Student: The target is a DUF2538 domain-containing protein from Bacillaceae: MKDRIMVIMLKEYFNEKVFLMQDCICFINEHHKLNFKQTLLKFPEAKTDPRQQTACYILAVPMIFKKVGKYLATFEYPVDWIWRWEWKYTLSNLEIFQSAPNQQEYWEPDYELTSCMIQLGKFSLNMWNGYEHFNFMDFLSELDEKHYAVFMTAISMRRGKFSEWNMDRIN

The starting design is a 68-residue minibinder: SIEEILEIMKKFLEEAKKKDPNSKTIKKFEDALEDAMKNPDNKDLFLRALALFVMVAGKFFGFGPPNR

Where is the site?

Tutor: It spans the target's helical residues around Trp83, Trp87 and Phe97, and loops bearing Tyr77 and Glu132. The starting binder has no reliable placement there. All structures and outcomes here are computed, not measured. Each candidate is compared with the parent, the best design so far.

Student: Give me a call on Arg48 to Lys with Phe63 to Lys: keep, cut or indifferent?

Tutor: Keep; predicted binding improves, and this becomes the parent. The binder now finds a position, with Lys48 in helix 3 against the target's Ile96. Loop residue Lys63 only grazes the target's Trp87, Tyr131 and Glu132. Either change could be responsible.

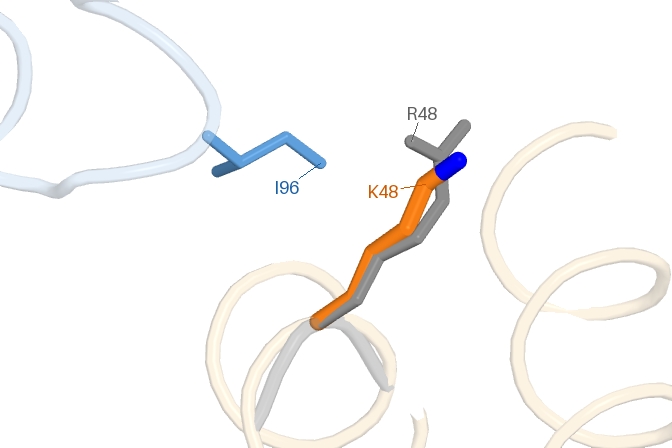
Arg48 to Lys near Ile96, with the old binder overlaid on the new pose, old side chain gray, new orange and target residues blue. These views use one predicted model apiece and draw its polar contacts as dashes; the discussion ignores those that don't recur across predictions.

Student: How do Pro65 to Arg and Asn67 to Glu change affinity?

Tutor: They are predicted to lower it. In the parent's tail, Pro65 rests against the target's Trp87 and Asn67 hydrogen-bonds to its Thr90. The candidate cannot be placed reliably, perhaps because those contacts or proline's stiffness help seat it.

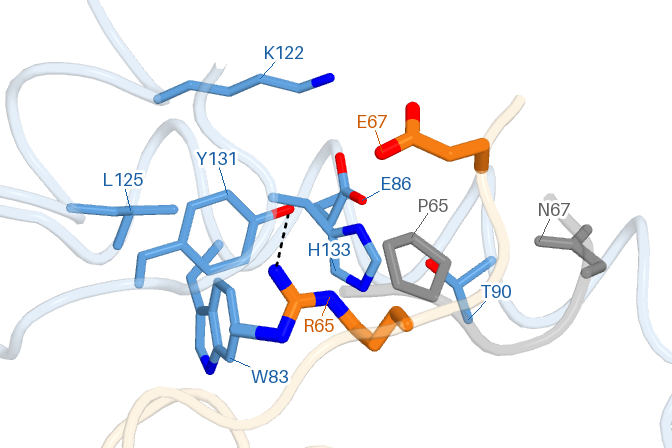
Pro65 to Arg and Asn67 to Glu, with target residues including Glu86, Thr90 and His133.

Student: Would I regret ordering Ala51 to Ser, Met55 to Leu and Gly58 to Met?

Tutor: No, modelled binding improves greatly, giving a new parent. The binder shifts. Ala51 only skimmed the target, whereas Ser51 meets its Trp87, Leu91 and Phe97, with a backbone hydrogen bond to Trp87. Position 55 moves from the target's Phe97 to Trp87. Met58 keeps glycine's backbone bond to the target's Asn129 and adds contacts with Trp83, Glu86, Trp87 and Tyr131. The binder's Leu47 and Leu50 also reach Phe97. Helix 3 plausibly covers the aromatic surface better, though the three changes share the credit.

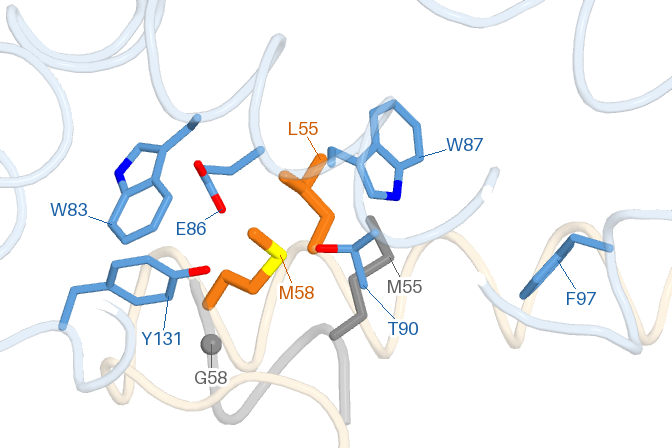
Gly58 to Met and Met55 to Leu, with target residues including Trp83, Trp87 and Tyr131.

Student: Compare Gly62 to Lys plus Gly64 to Ile with the parent: which binds more tightly?

Tutor: Neither; they look equivalent in the predictions, so the parent stays. Both loop glycines make backbone hydrogen bonds with the target's Glu132. Lys62 instead bonds to the target's Asn129 backbone and Ile64 leans on its Tyr131, while the binder's Met58 loses both partners. The exchanges may cancel.

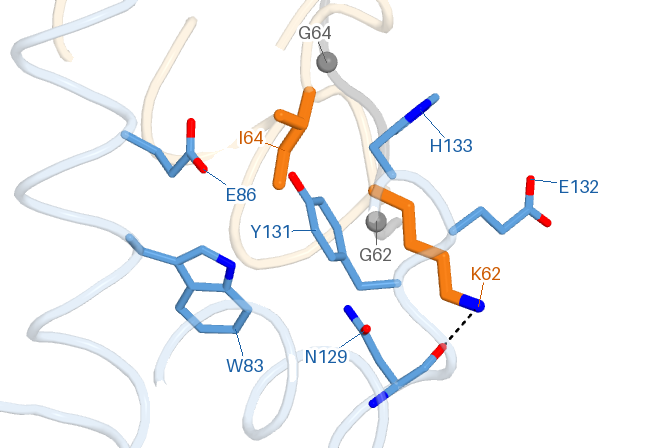
Gly64 to Ile and Gly62 to Lys, with target residues including Asn129, Tyr131 and Glu132.

Student: True or false: with Asp44 to Ala, Leu45 to Lys and Gly62 to Lys, the binder no longer binds as well.

Tutor: False; it is expected to bind about as well, and the parent stays. Positions 44 and 45 in helix 3 have little or no target contact before or after. Lys62 trades the backbone bond to the target's Glu132 for contact with Trp83 and a salt bridge with Glu86, without net gain.

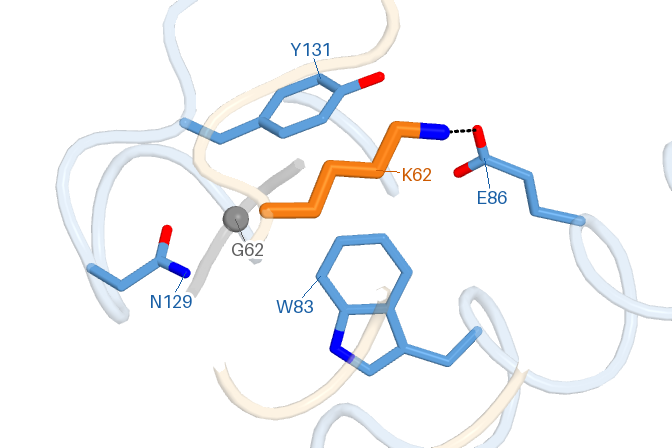
Gly62 to Lys, with the target's Trp83, Glu86, Asn129 and Tyr131.

Student: Keep, cut or indifferent on Ser51 to Asn with Met58 to Leu?

Tutor: Cut; predicted binding worsens sharply, and no dependable pose remains. Both positions face the target's Trp87. Asparagine may crowd serine's space, or branched leucine may lack methionine's reach.

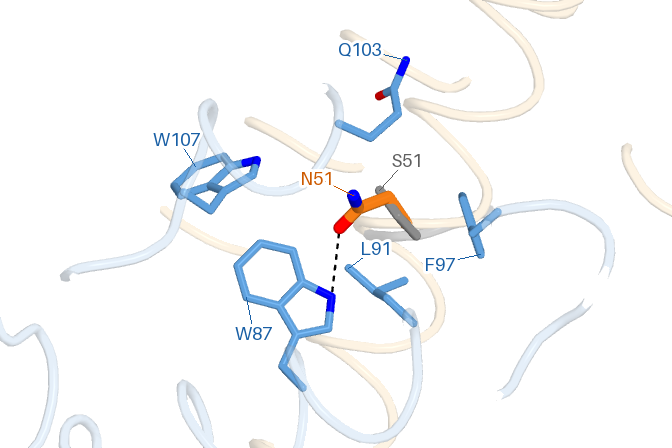
Ser51 to Asn, with target residues including Trp87, Leu91 and Phe97.

Student: What does Lys59 to Arg do to affinity?

Tutor: It is predicted to lower it greatly. Both residues, late in helix 3, form salt bridges with the target's Glu76 and Asp80 and lie against its Tyr77 and Trp83. Arginine loses the backbone bond to the target's Asn129. Its broader tip may fit less well, but the contacts hardly explain so large a drop.

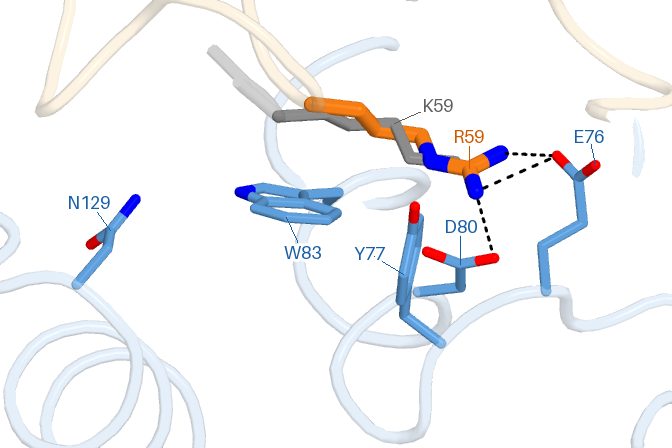
Lys59 to Arg, with the target's Glu76, Tyr77, Asp80, Trp83 and Asn129.

Student: Would I regret Asp44 to Asn, Leu55 to Phe and Lys59 to Trp?

Tutor: Probably; modelled binding gets much worse, and the placement becomes uncertain. Tryptophan cannot make Lys59's salt bridges, and phenylalanine adds bulk where Leu55 meets the target's Trp87. Those seem likelier causes than the change at peripheral Asp44.

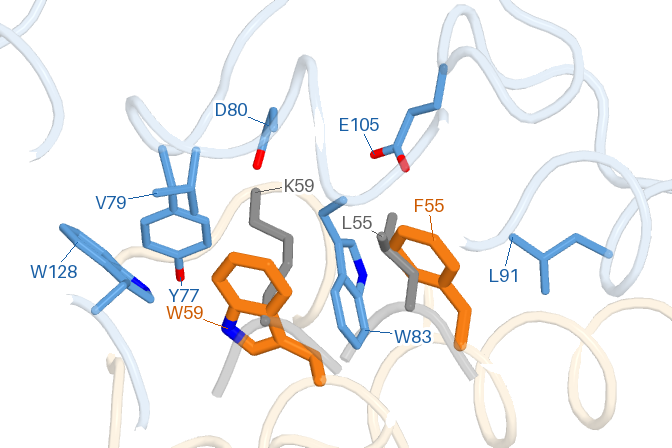
Lys59 to Trp and Leu55 to Phe, with target residues including Tyr77, Asp80 and Trp83.

Student: Which binds more tightly, the parent or a candidate with Leu47 to Tyr, Lys59 to Arg and Lys63 to Tyr?

Tutor: The parent, by a wide predicted margin; the candidate has no convincing pose. Arg59 is already costly alone, so the tyrosines are hard to judge. One replaces a leucine nestled against the target's Ile96 and Phe97, and the other removes a salt bridge with its Glu132.

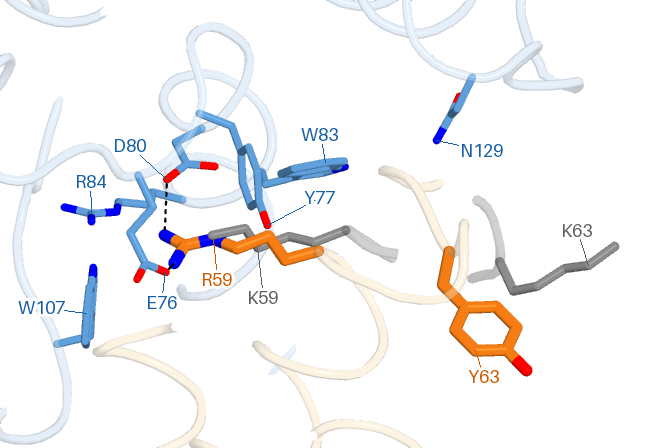
Lys59 to Arg and Lys63 to Tyr, with target residues including Glu76, Asp80 and Trp83.

Student: True or false: Ser51 to Gly, Leu55 to Glu and Met58 to Gln weaken binding.

Tutor: True, it is expected to bind far less well, with no settled position. All three parent residues touch the target's Trp87. Polar replacements probably suit that ring poorly, and glycine may loosen the helix.

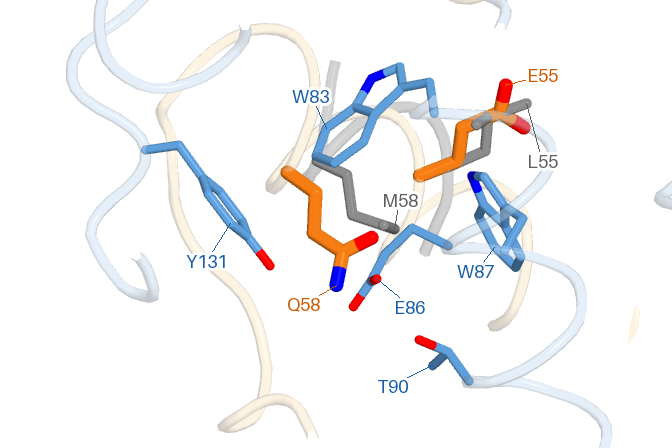
Met58 to Gln and Leu55 to Glu, with target residues including Trp83, Glu86 and Trp87.

Student: What's your call on Phe61 to Leu?

Tutor: Indifferent; predicted binding is flat, so the parent stays. Phe61, at the end of helix 3, just brushes the target's Asn129, and leucine makes no lasting contact. The binder's Met58 loses its contacts with the target's Asn129 and Tyr131, as in both Lys62 candidates, so these seem expendable.

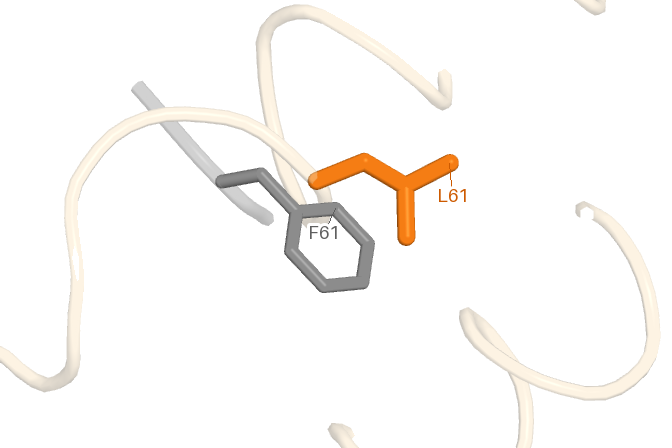
Phe61 to Leu, with no target residue close enough to draw.

Student: How does Leu47 to Asn affect affinity?

Tutor: The prediction is a steep fall. Leucine, early in helix 3, covers the target's hydrophobic Ile96 and Phe97. Asparagine instead hydrogen-bonds to the target's Ser99 and touches Ala100, and the binder's Met58 leaves Trp87. The new bond apparently cannot repay the lost nonpolar contact.

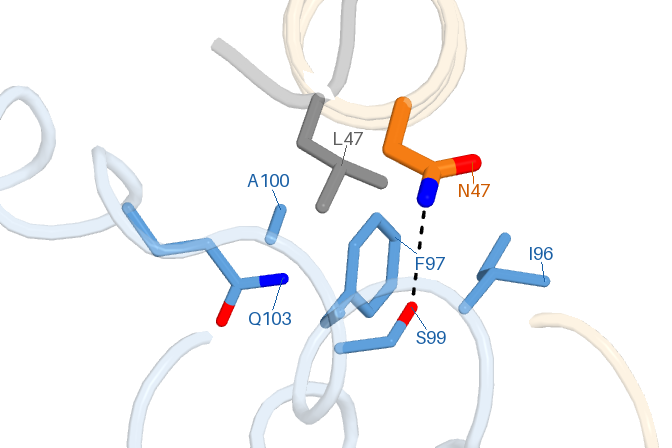
Leu47 to Asn, with target residues including Ile96, Phe97 and Ser99.

Student: Is Lys48 to Leu something I'd regret ordering?

Tutor: Probably; computed binding is much worse, and the binder has no trustworthy placement. In the parent, Lys48 only skims the target's Gln103, so its contacts don't explain this.

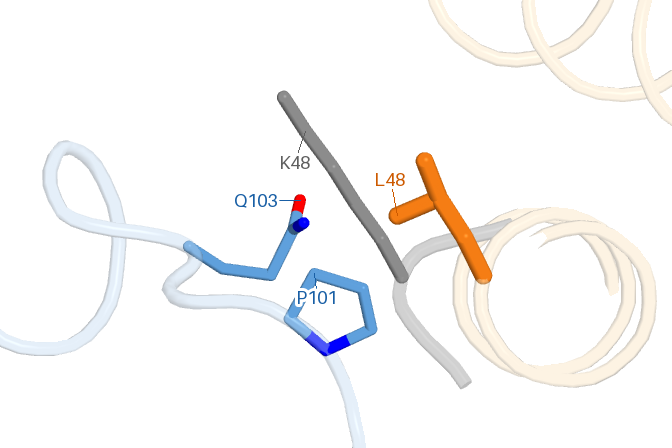
Lys48 to Leu, with the target's Pro101 and Gln103.

Student: Leu55 to Trp or the parent: which holds on more tightly?

Tutor: The parent, by far, in the predictions. Tryptophan still touches the target's Trp87 and adds Arg84. However, the binder's Lys59 and Met58 lose their backbone bonds to the target's Asn129, and Met58 leaves Tyr131. The larger ring may push the helix out of place.

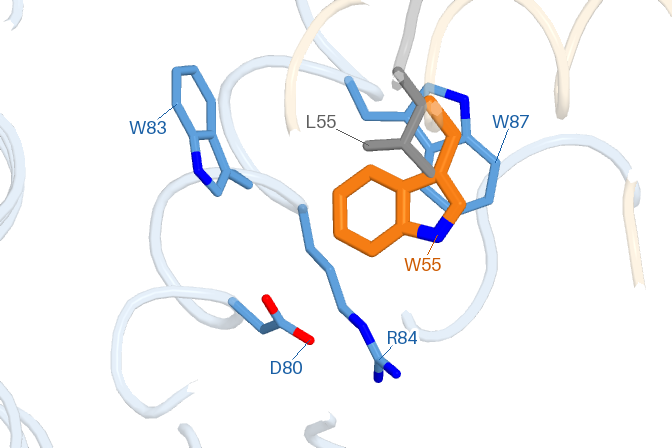
Leu55 to Trp, with the target's Asp80, Trp83, Arg84 and Trp87.

Student: True or false: with Val54 to Ile, the binder no longer binds as well.

Tutor: False; it is predicted to bind better and becomes the parent. Valine touches the target's Leu91, while isoleucine, one carbon larger, reaches its Phe97. The binder's Arg68 also gains a salt bridge with the target's Glu86 and contact with Tyr89, despite nearing positively charged Lys122. Both helix packing and the tail may contribute.

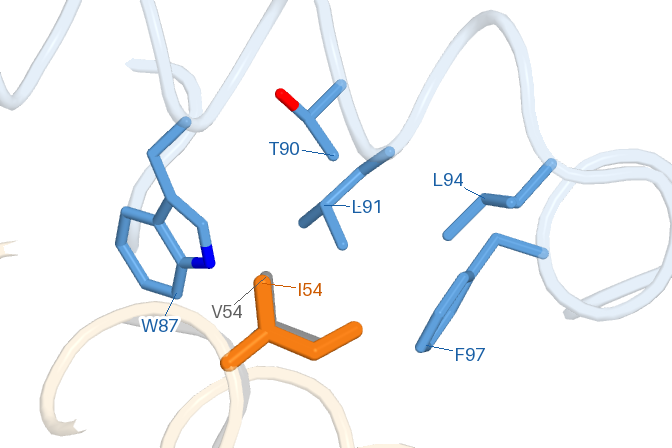
Val54 to Ile, with target residues including Trp87, Leu91 and Phe97.

Student: Keep, cut or indifferent on Leu55 to Ile with Arg68 to Tyr?

Tutor: Cut; modelled binding worsens greatly. Terminal Arg68 pairs with the target's Glu86, hydrogen-bonds to Thr90 and lies against Tyr89 and His133, whereas tyrosine only brushes Asn93. Ile55 still meets the target's Trp87, but the binder's Leu52 loses that contact and Ser51 loses its bond there. Either change could be at fault.

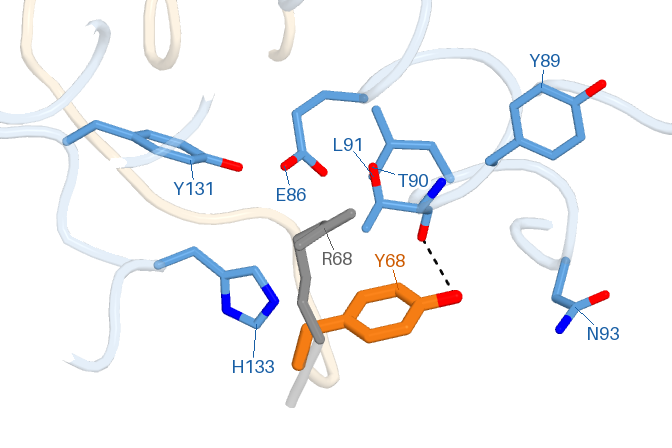
Arg68 to Tyr, with target residues including Glu86, Tyr89, Thr90 and Asn93.

Student: Which design is best overall?

Tutor: The Val54 to Ile candidate, with a confidently modelled interface and far better predicted binding than the start. It carries Lys48, Ser51, Ile54, Leu55, Met58 and Lys63: SIEEILEIMKKFLEEAKKKDPNSKTIKKFEDALEDAMKNPDNKDLFLKALSLFILVAMKFFGKGPPNR

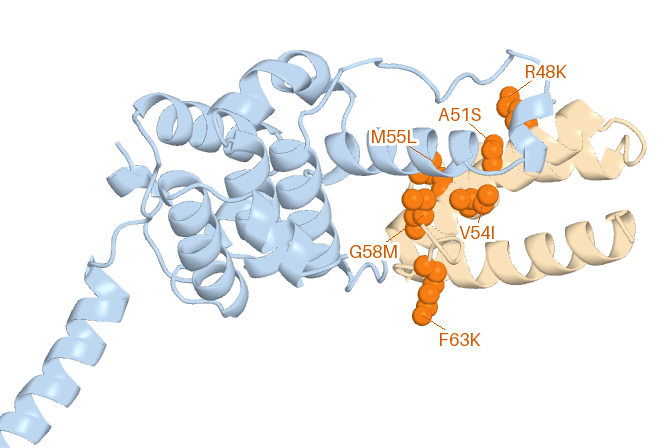
The final complex, target pale blue and binder pale orange, with side chains that differ from the start as orange spheres.

Student: What does this target want from a binder?

Tutor: The predictions favor a closely fitted helix 3. The binder's Leu47, Leu50 and Ile54 offer aliphatic side chains to the target's Phe97, while small Ser51, Leu55 and flexible Met58 surround its Trp87. Around that core they favor positive charges: the binder's Lys59 at the target's Glu76 and Asp80, Lys48 at Glu105, Lys63 at Glu132 and Arg68 at Glu86. Binder positions 44, 45, 61, 62 and 64 tolerate the changes tried.

The clearest things to avoid are asparagine at 47, leucine at 48, tryptophan at 55 and even arginine at 59. The preferences at 51, 58, 63 and 68 are less certain, because those positions change only alongside others.